Mutating a nanobody against autophagy-related protein 8B

Target, autophagy-related protein 8B from land plants (Embryophyta): MAKSSFKLDHTLERRQAEANRIREKYSDRIPVIVEKAERSDIPDIDKKKYLVPADLTVGQFVYVVRKRIKLSPEKAIFIFVKNTLPPTAALMSAIYEENKDEDGFLYMTYSGENTFGLL

Starting nanobody, numbered sequentially along the chain: QVQLQESGGGLVQAGGSLRLSCVASGRTFSDYDDVWFRQAPGKERKFVAAIIGSITIYAESVKGRFTISRDNAKNTVHLQMNSLKPEDTAVYYCHSFNQDSEEEYWGKGTQVTVSS

All structures and binding effects here are inferred by computation, and none has been measured.

1. The first incumbent, or best design so far, is the starting nanobody. The mutation p.Phe97Pro replaces a CDR3 ring that rests against target Tyr26, Arg29 and Leu51. Applied to this binder, it yields a far looser binder in prediction, and the incumbent stays. No reliable complex emerges, so there are no new contacts to read. Proline removes the aromatic surface and restricts the backbone, and either change could be responsible.

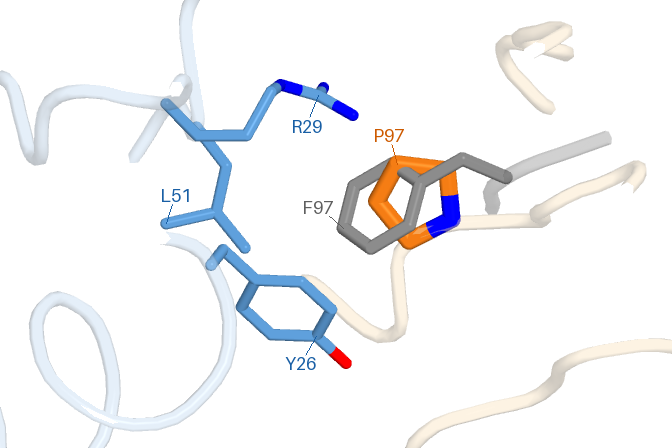
The binder's p.Phe97Pro with target Tyr26, Arg29 and Leu51, shown as in all close-ups with the old side chain gray, the new one orange and target residues blue. Each close-up shows one of several predicted models, with close polar atoms joined by dashes; the text goes by what most predictions agree on, which may be fewer bonds.

2. The variant p.His95Glu/p.Phe97Ile/p.Gln99Met/p.Glu102Asp changes four CDR3 residues. His95 grazes target Arg29, and Phe97 fills the site just described. Gln99 lies against target Tyr50 and makes hydrogen bonds involving the backbone with Lys47 and Leu51. Glu102 forms salt bridges with target Arg21 and Lys49. Predicted affinity drops steeply, and the variant is discarded. The binder has no dependable placement, and this variant alone cannot apportion the blame.

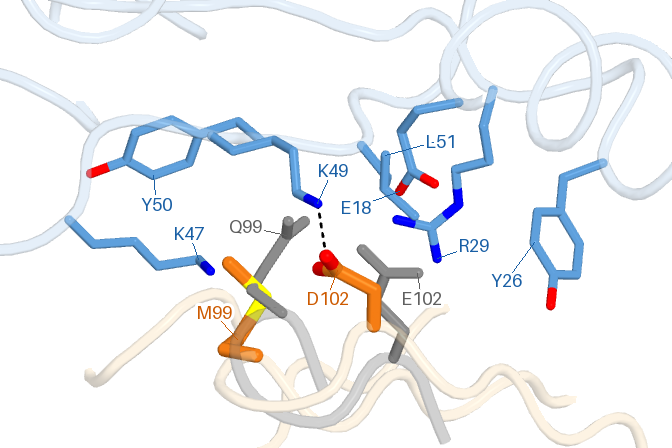
The binder's p.Glu102Asp and p.Gln99Met with target Glu18, Tyr26, Arg29 and Lys47, and Lys49 to Leu51.

3. In CDR2, p.Ile55Met alters a residue that leans on Tyr63 and Val64 of a target helix. If the binder acquires it, the complex is expected to be about as stable as before, so the incumbent stands. Met55 keeps Tyr63, but both it and binder Ile52 lose Val64, while binder Ser54 gains a hydrogen bond to Tyr63. Another nonpolar side chain seems acceptable here, with the small gains and losses perhaps cancelling.

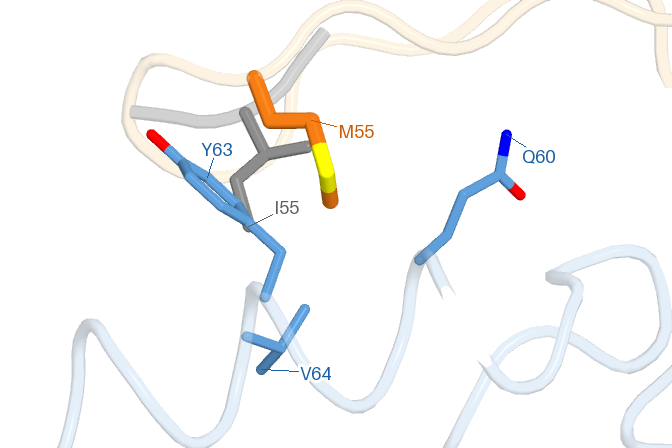
The binder's p.Ile55Met with target Gln60, Tyr63 and Val64.

4. The mutation p.Ser54Trp enlarges a CDR2 residue that only brushes target Lys67. In the model, this variant seems to bind less strongly than the incumbent, and it is dropped. Trp54 does lie against Lys67, as aromatic rings often do along a lysine side chain. The added contact does not explain the loss, though the bulky ring may be awkward for the loop to accommodate.

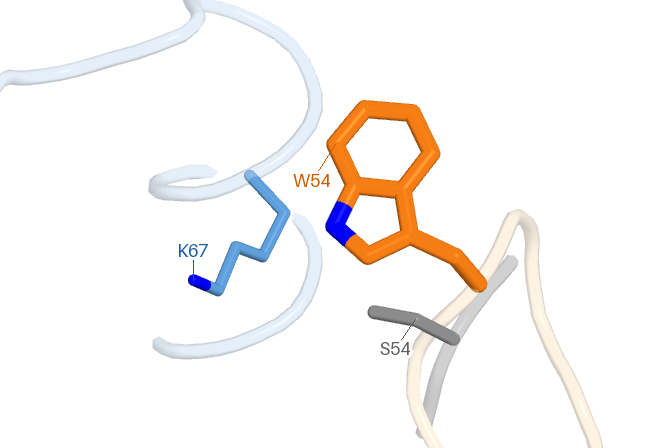
The binder's p.Ser54Trp with target Lys67.

5. In CDR1, p.Val35Glu puts a charge on a residue in marginal contact with target Arg29. Its computed effect is to lower affinity, and Val35 is retained. Glu35 forms a salt bridge with Arg29, but binder Ile52 and Ile55 both come away from target Val64. Arg29 already has a partner in binder Asp33, so a second carboxylate may not repay the cost of shedding its water.

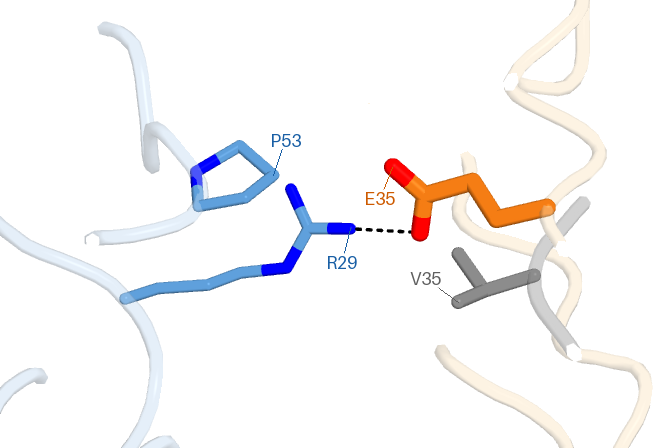
The binder's p.Val35Glu with target Arg29 and Pro53.

6. The mutation p.Ser54Gly removes the CDR2 side chain that skims target Lys67. It yields a binder predicted to be roughly equivalent to the incumbent, which stays. Gly54 makes no lasting contact with the target. Taken with the tryptophan result, this suggests that the serine contributes little in this design and that a small residue suits the position.

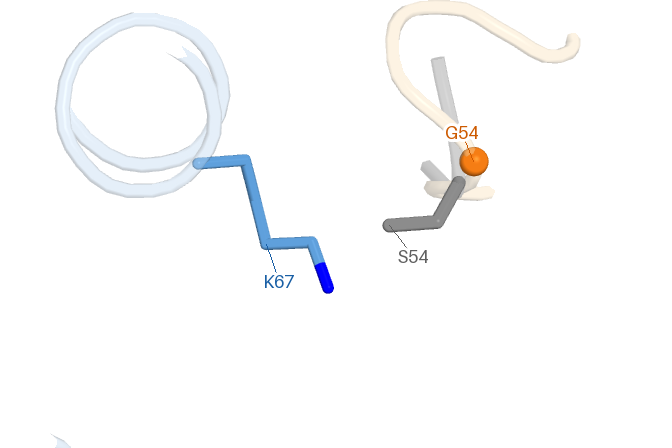
The binder's p.Ser54Gly with target Lys67.

7. In CDR1, p.Phe29Leu changes a residue with no persistent target contact. Predicted affinity is essentially flat, and the mutation is not adopted. Leu29 also stays clear of the target. Exchanging one nonpolar side chain for another outside the interface probably leaves the binding surface much as it was.

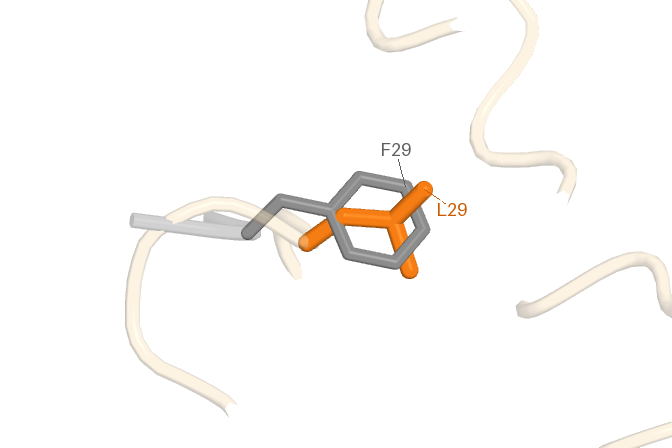
The binder's p.Phe29Leu, with no target residue near enough to draw.

8. The mutation p.Ile57Asn makes a CDR2 residue polar where it nestles against target Leu56 and Gln60. With it, the complex is expected to be less stable, so Ile57 remains. Asn57 hydrogen-bonds to target Gln60 and the Asp55 backbone, and binder Ile55 gains contact with Gln60. However, position 57 loses target Leu56, and binder Ile52 loses Val64. The new hydrogen bonds may merely replace bonds to water, leaving the lost nonpolar contact uncompensated.

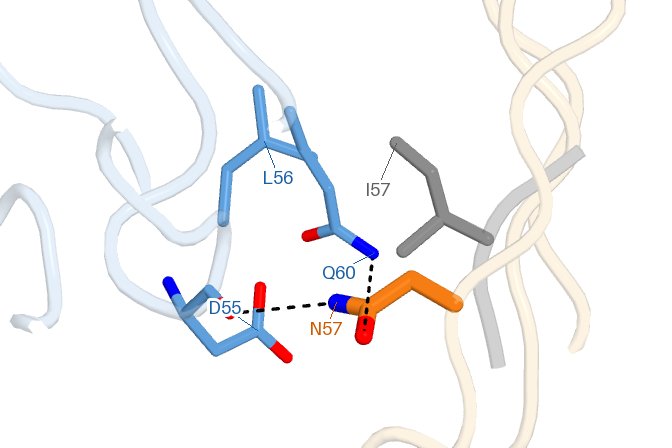
The binder's p.Ile57Asn with target Asp55, Leu56 and Gln60.

9. Now p.Phe97Ile comes alone, replacing the CDR3 ring that meets target Tyr26, Arg29 and Leu51. The variant appears, by computation, to bind far less strongly than the incumbent and is rejected. Again the complex cannot be modelled with confidence. Nonpolar character alone is evidently insufficient, and the site probably needs the reach and flat face of the ring. This mutation could by itself account for the outcome of variant 2.

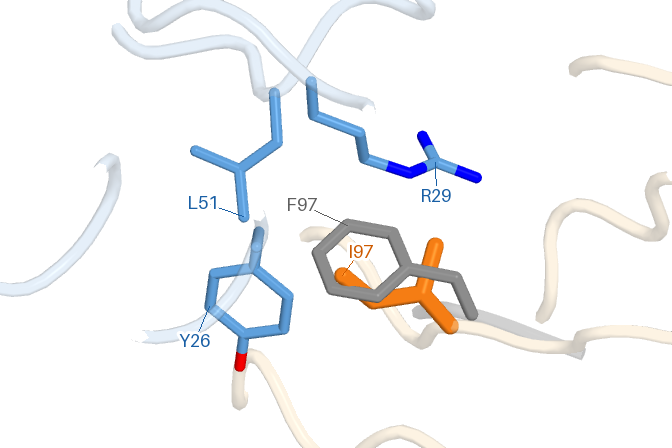
The binder's p.Phe97Ile with target Tyr26, Arg29 and Leu51.

10. The mutation p.Glu102Lys reverses a CDR3 charge. Glu102 pairs with target Arg21 and Lys49, sits near the like-charged Glu18, touches Leu51 and makes a backbone hydrogen bond to Tyr26. The reversal lowers predicted affinity, and the incumbent holds. Lys102 keeps the Tyr26 and Leu51 contacts but loses both salt bridges and brings its positive charge beside target Lys49. The basic neighbors seem to matter more here than the acidic Glu18.

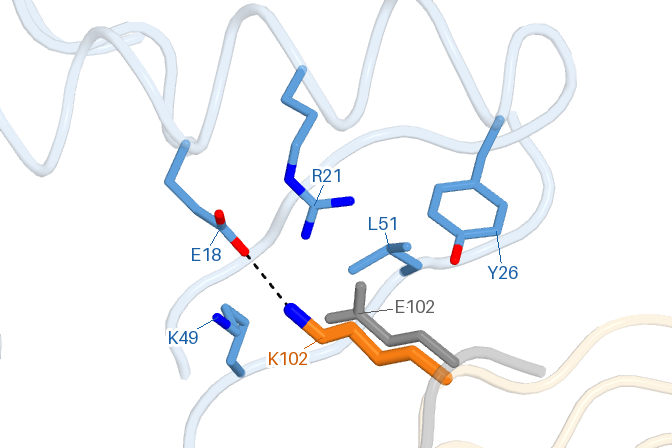
The binder's p.Glu102Lys with target Glu18, Arg21, Tyr26, Lys49 and Leu51.

11. The variant p.Ile57Tyr/p.Phe97Leu/p.Gln99Phe/p.Asp100Asn spans CDR2 and CDR3. Ile57 contacts target Leu56 and Gln60, Phe97 occupies the site by Tyr26, Gln99 runs along the strand bearing Tyr50 and Leu51, and Asp100 forms a salt bridge with Arg68. Together the mutations yield a much looser binder in the model and are set aside. No trustworthy arrangement is found. Losing the ring at 97 is a plausible cause, given variants 1 and 9, but leucine is not tested there alone.

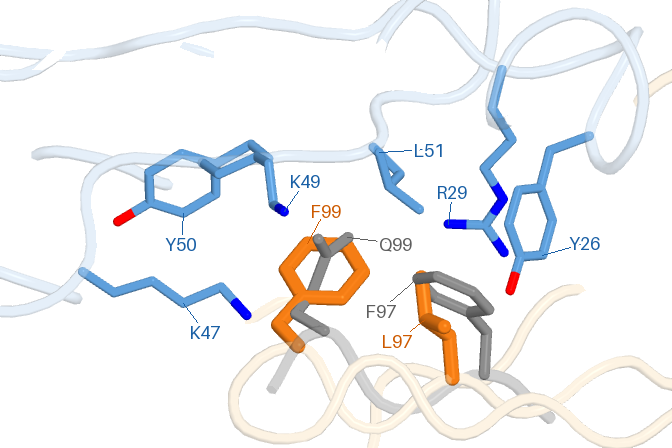
The binder's p.Gln99Phe and p.Phe97Leu with target Tyr26, Arg29 and Lys47, and Lys49 to Leu51.

12. The variant p.Val35Ile/p.Ile52Asp/p.Ile57Arg/p.Gln99Asn alters all three CDRs. Val35 grazes target Arg29, Ile52 covers Pro53, Leu56 and Val64, Ile57 meets Leu56 and Gln60, and Gln99 engages Lys47, Tyr50 and Leu51. Predicted affinity stays about level, and the incumbent is unchanged. Ile35 still grazes Arg29, while Asp52 retains only a faint contact with Val64. Arg57 lies on target Pro53 and Leu56 and pairs with Asp55, which binder Phe47 leaves. Asn99 keeps Tyr50 and Leu51 but loses Lys47. Arginine's long stem and salt bridge may offset the losses, although the individual effects cannot be separated.

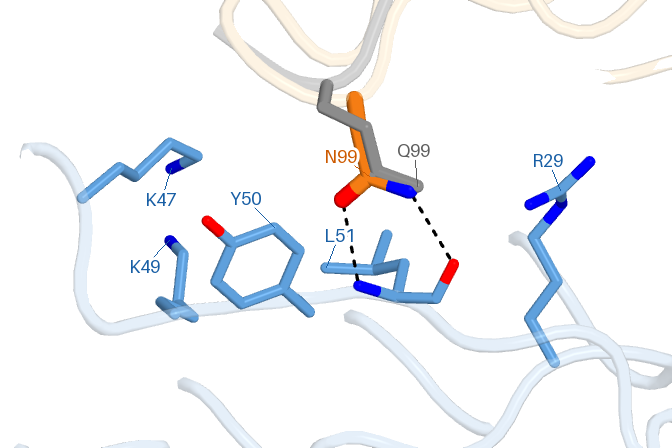
The binder's p.Gln99Asn with target Arg29, Lys47, Lys49, Tyr50 and Leu51.

13. In CDR1, p.Asp34Met replaces an acidic residue that makes no sustained target contact. Once the binder acquires it, the complex is expected to be more stable, and this variant becomes the incumbent. Met34 does not engage the target either, but CDR2 shifts. Binder Ile55 gains target Gln60, Ile57 trades Gln60 for Pro53, and Ile52 and Ile55 lose Val64. These exchanges do not clearly explain the gain. Methionine may pack better within the nanobody and so support its loops.

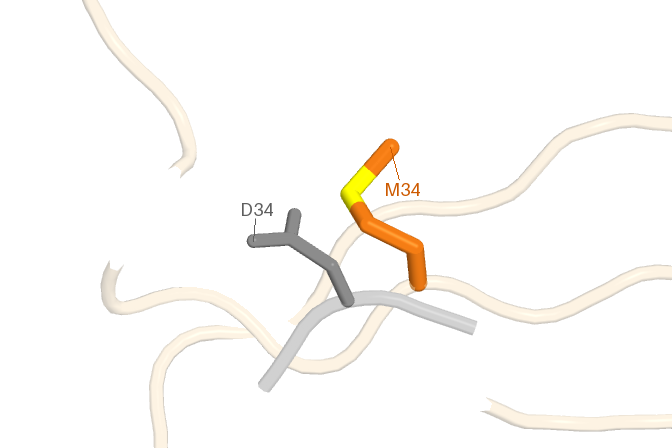
The binder's p.Asp34Met, with no target residue near enough to draw.

14. On the Met34 background, p.Ile55Gln changes the CDR2 residue now resting on target Gln60 and Tyr63. The variant seems to bind less strongly than the incumbent in the prediction and is not kept. Gln55 retains only Tyr63. Binder Ile57 moves from target Pro53 back to Gln60, and binder Glu104 picks up Tyr26. Since the similarly sized methionine was tolerated earlier, the polar amide is the likely liability on this helix face.

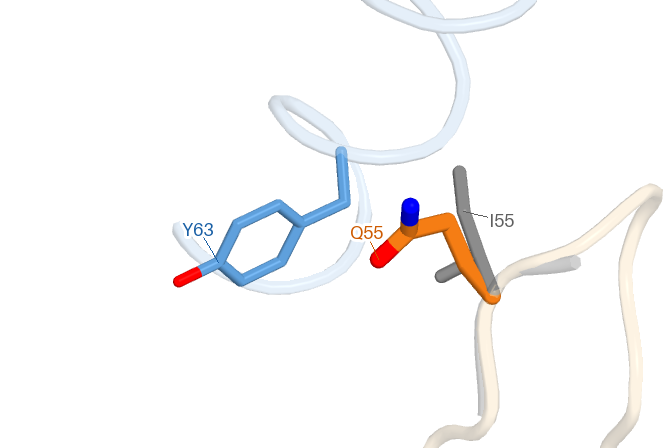
The binder's p.Ile55Gln with target Tyr63, the old binder being superimposed on the new pose.

15. The variant p.Asp33Glu/p.Gly53Asp/p.Ile55Leu/p.Glu104Ala also builds on Met34. In the incumbent, CDR1 Asp33 pairs with target Arg29, CDR2 Gly53 has no regular contact, Ile55 meets Gln60 and Tyr63, and CDR3 Glu104 pairs with Lys25. The set raises predicted affinity, and all four mutations are carried forward. Glu33 and Leu55 preserve their predecessors' contacts, Asp53 adds a salt bridge to target Lys67, and Ala104 gives up Lys25 and sits against Tyr26. Binder Ile52 and Ile57 lose target Pro53. The new charge pair is an attractive explanation, but no variant isolates it.

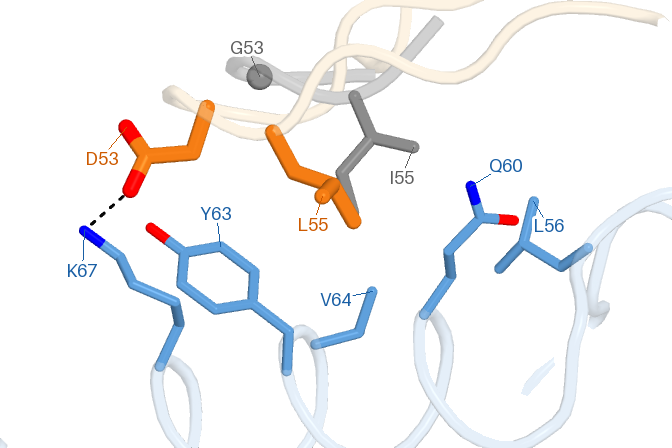
The binder's p.Ile55Leu and p.Gly53Asp with target Leu56, Gln60, Tyr63, Val64 and Lys67.

16. The mutation p.Ile57Leu moves the branch point of a CDR2 side chain that touches target Leu56 and Gln60 in the new incumbent. It yields a tighter binder in prediction and is adopted. Leu57 keeps only Gln60, while the binder's framework gains contacts: Phe47 reaches target Leu56 and makes a backbone hydrogen bond to Asp55, and Arg45 pairs with Asp28. Binder Ser54 loses a hydrogen bond to target Tyr63, and Leu55 loses Gln60. Leucine's shape may let the framework settle closer to the target.

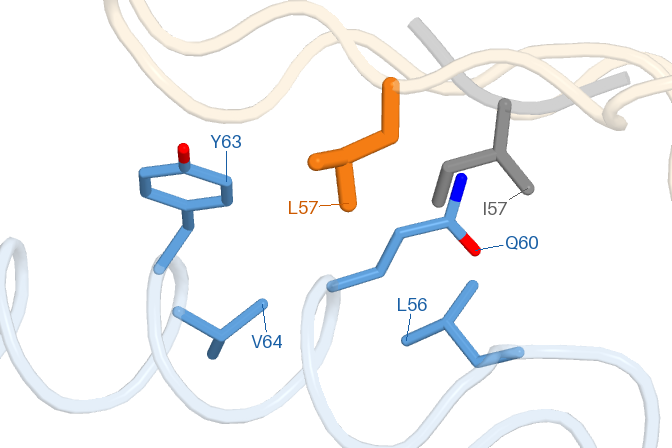
The binder's p.Ile57Leu with target Leu56, Gln60, Tyr63 and Val64.

Variant 16 is the best design overall. It carries p.Asp33Glu/p.Asp34Met/p.Gly53Asp/p.Ile55Leu/p.Ile57Leu/p.Glu104Ala, has a confidently modelled interface and is predicted to bind far better than the starting nanobody.

Final sequence: QVQLQESGGGLVQAGGSLRLSCVASGRTFSDYEMVWFRQAPGKERKFVAAIIDSLTLYAESVKGRFTISRDNAKNTVHLQMNSLKPEDTAVYYCHSFNQDSEEAYWGKGTQVTVSS

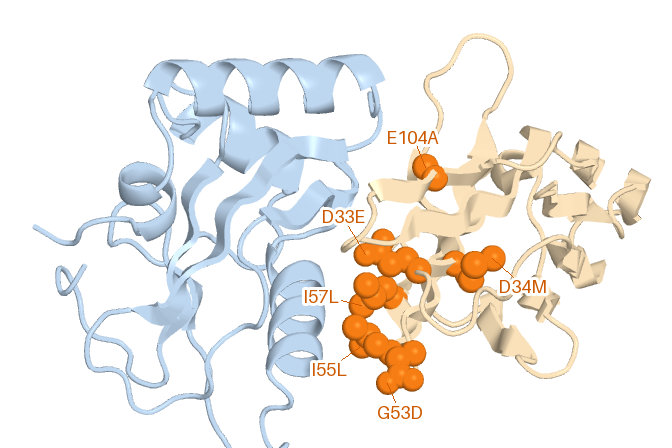
The whole final complex, with the target pale blue, the binder pale orange and side chains that differ from the start as orange spheres.

The predictions favor a binder that preserves the central CDR3 contacts. Phe97 should keep its ring against target Tyr26, Arg29 and Leu51, since every variant lacking it loses a credible complex. Position 102 prefers a negative charge facing target Arg21 and Lys49. Binder Gln99 holds the strand at target Tyr50 and Leu51, and Asp100 pairs with Arg68, though neither is tested alone.

Along the target helix bearing Gln60, Tyr63 and Val64, the models favor medium-sized nonpolar residues at binder positions 55 and 57, with leucine better than isoleucine at 57, and a small residue at 54. The best design also sets acids at 33 and 53 against target Arg29 and Lys67, and uses framework Arg45 and Trp106 at target Asp28 and Phe47 at Asp55 and Leu56. Methionine is preferred to aspartate at binder position 34, despite making no steady contact.

The changes to avoid, by these predictions, are proline or isoleucine at binder position 97, lysine at 102, tryptophan at 54, glutamate at 35, glutamine at 55 and asparagine at 57. An added salt bridge or hydrogen bond is no assurance of a predicted gain on this target, particularly when it replaces a nonpolar side chain.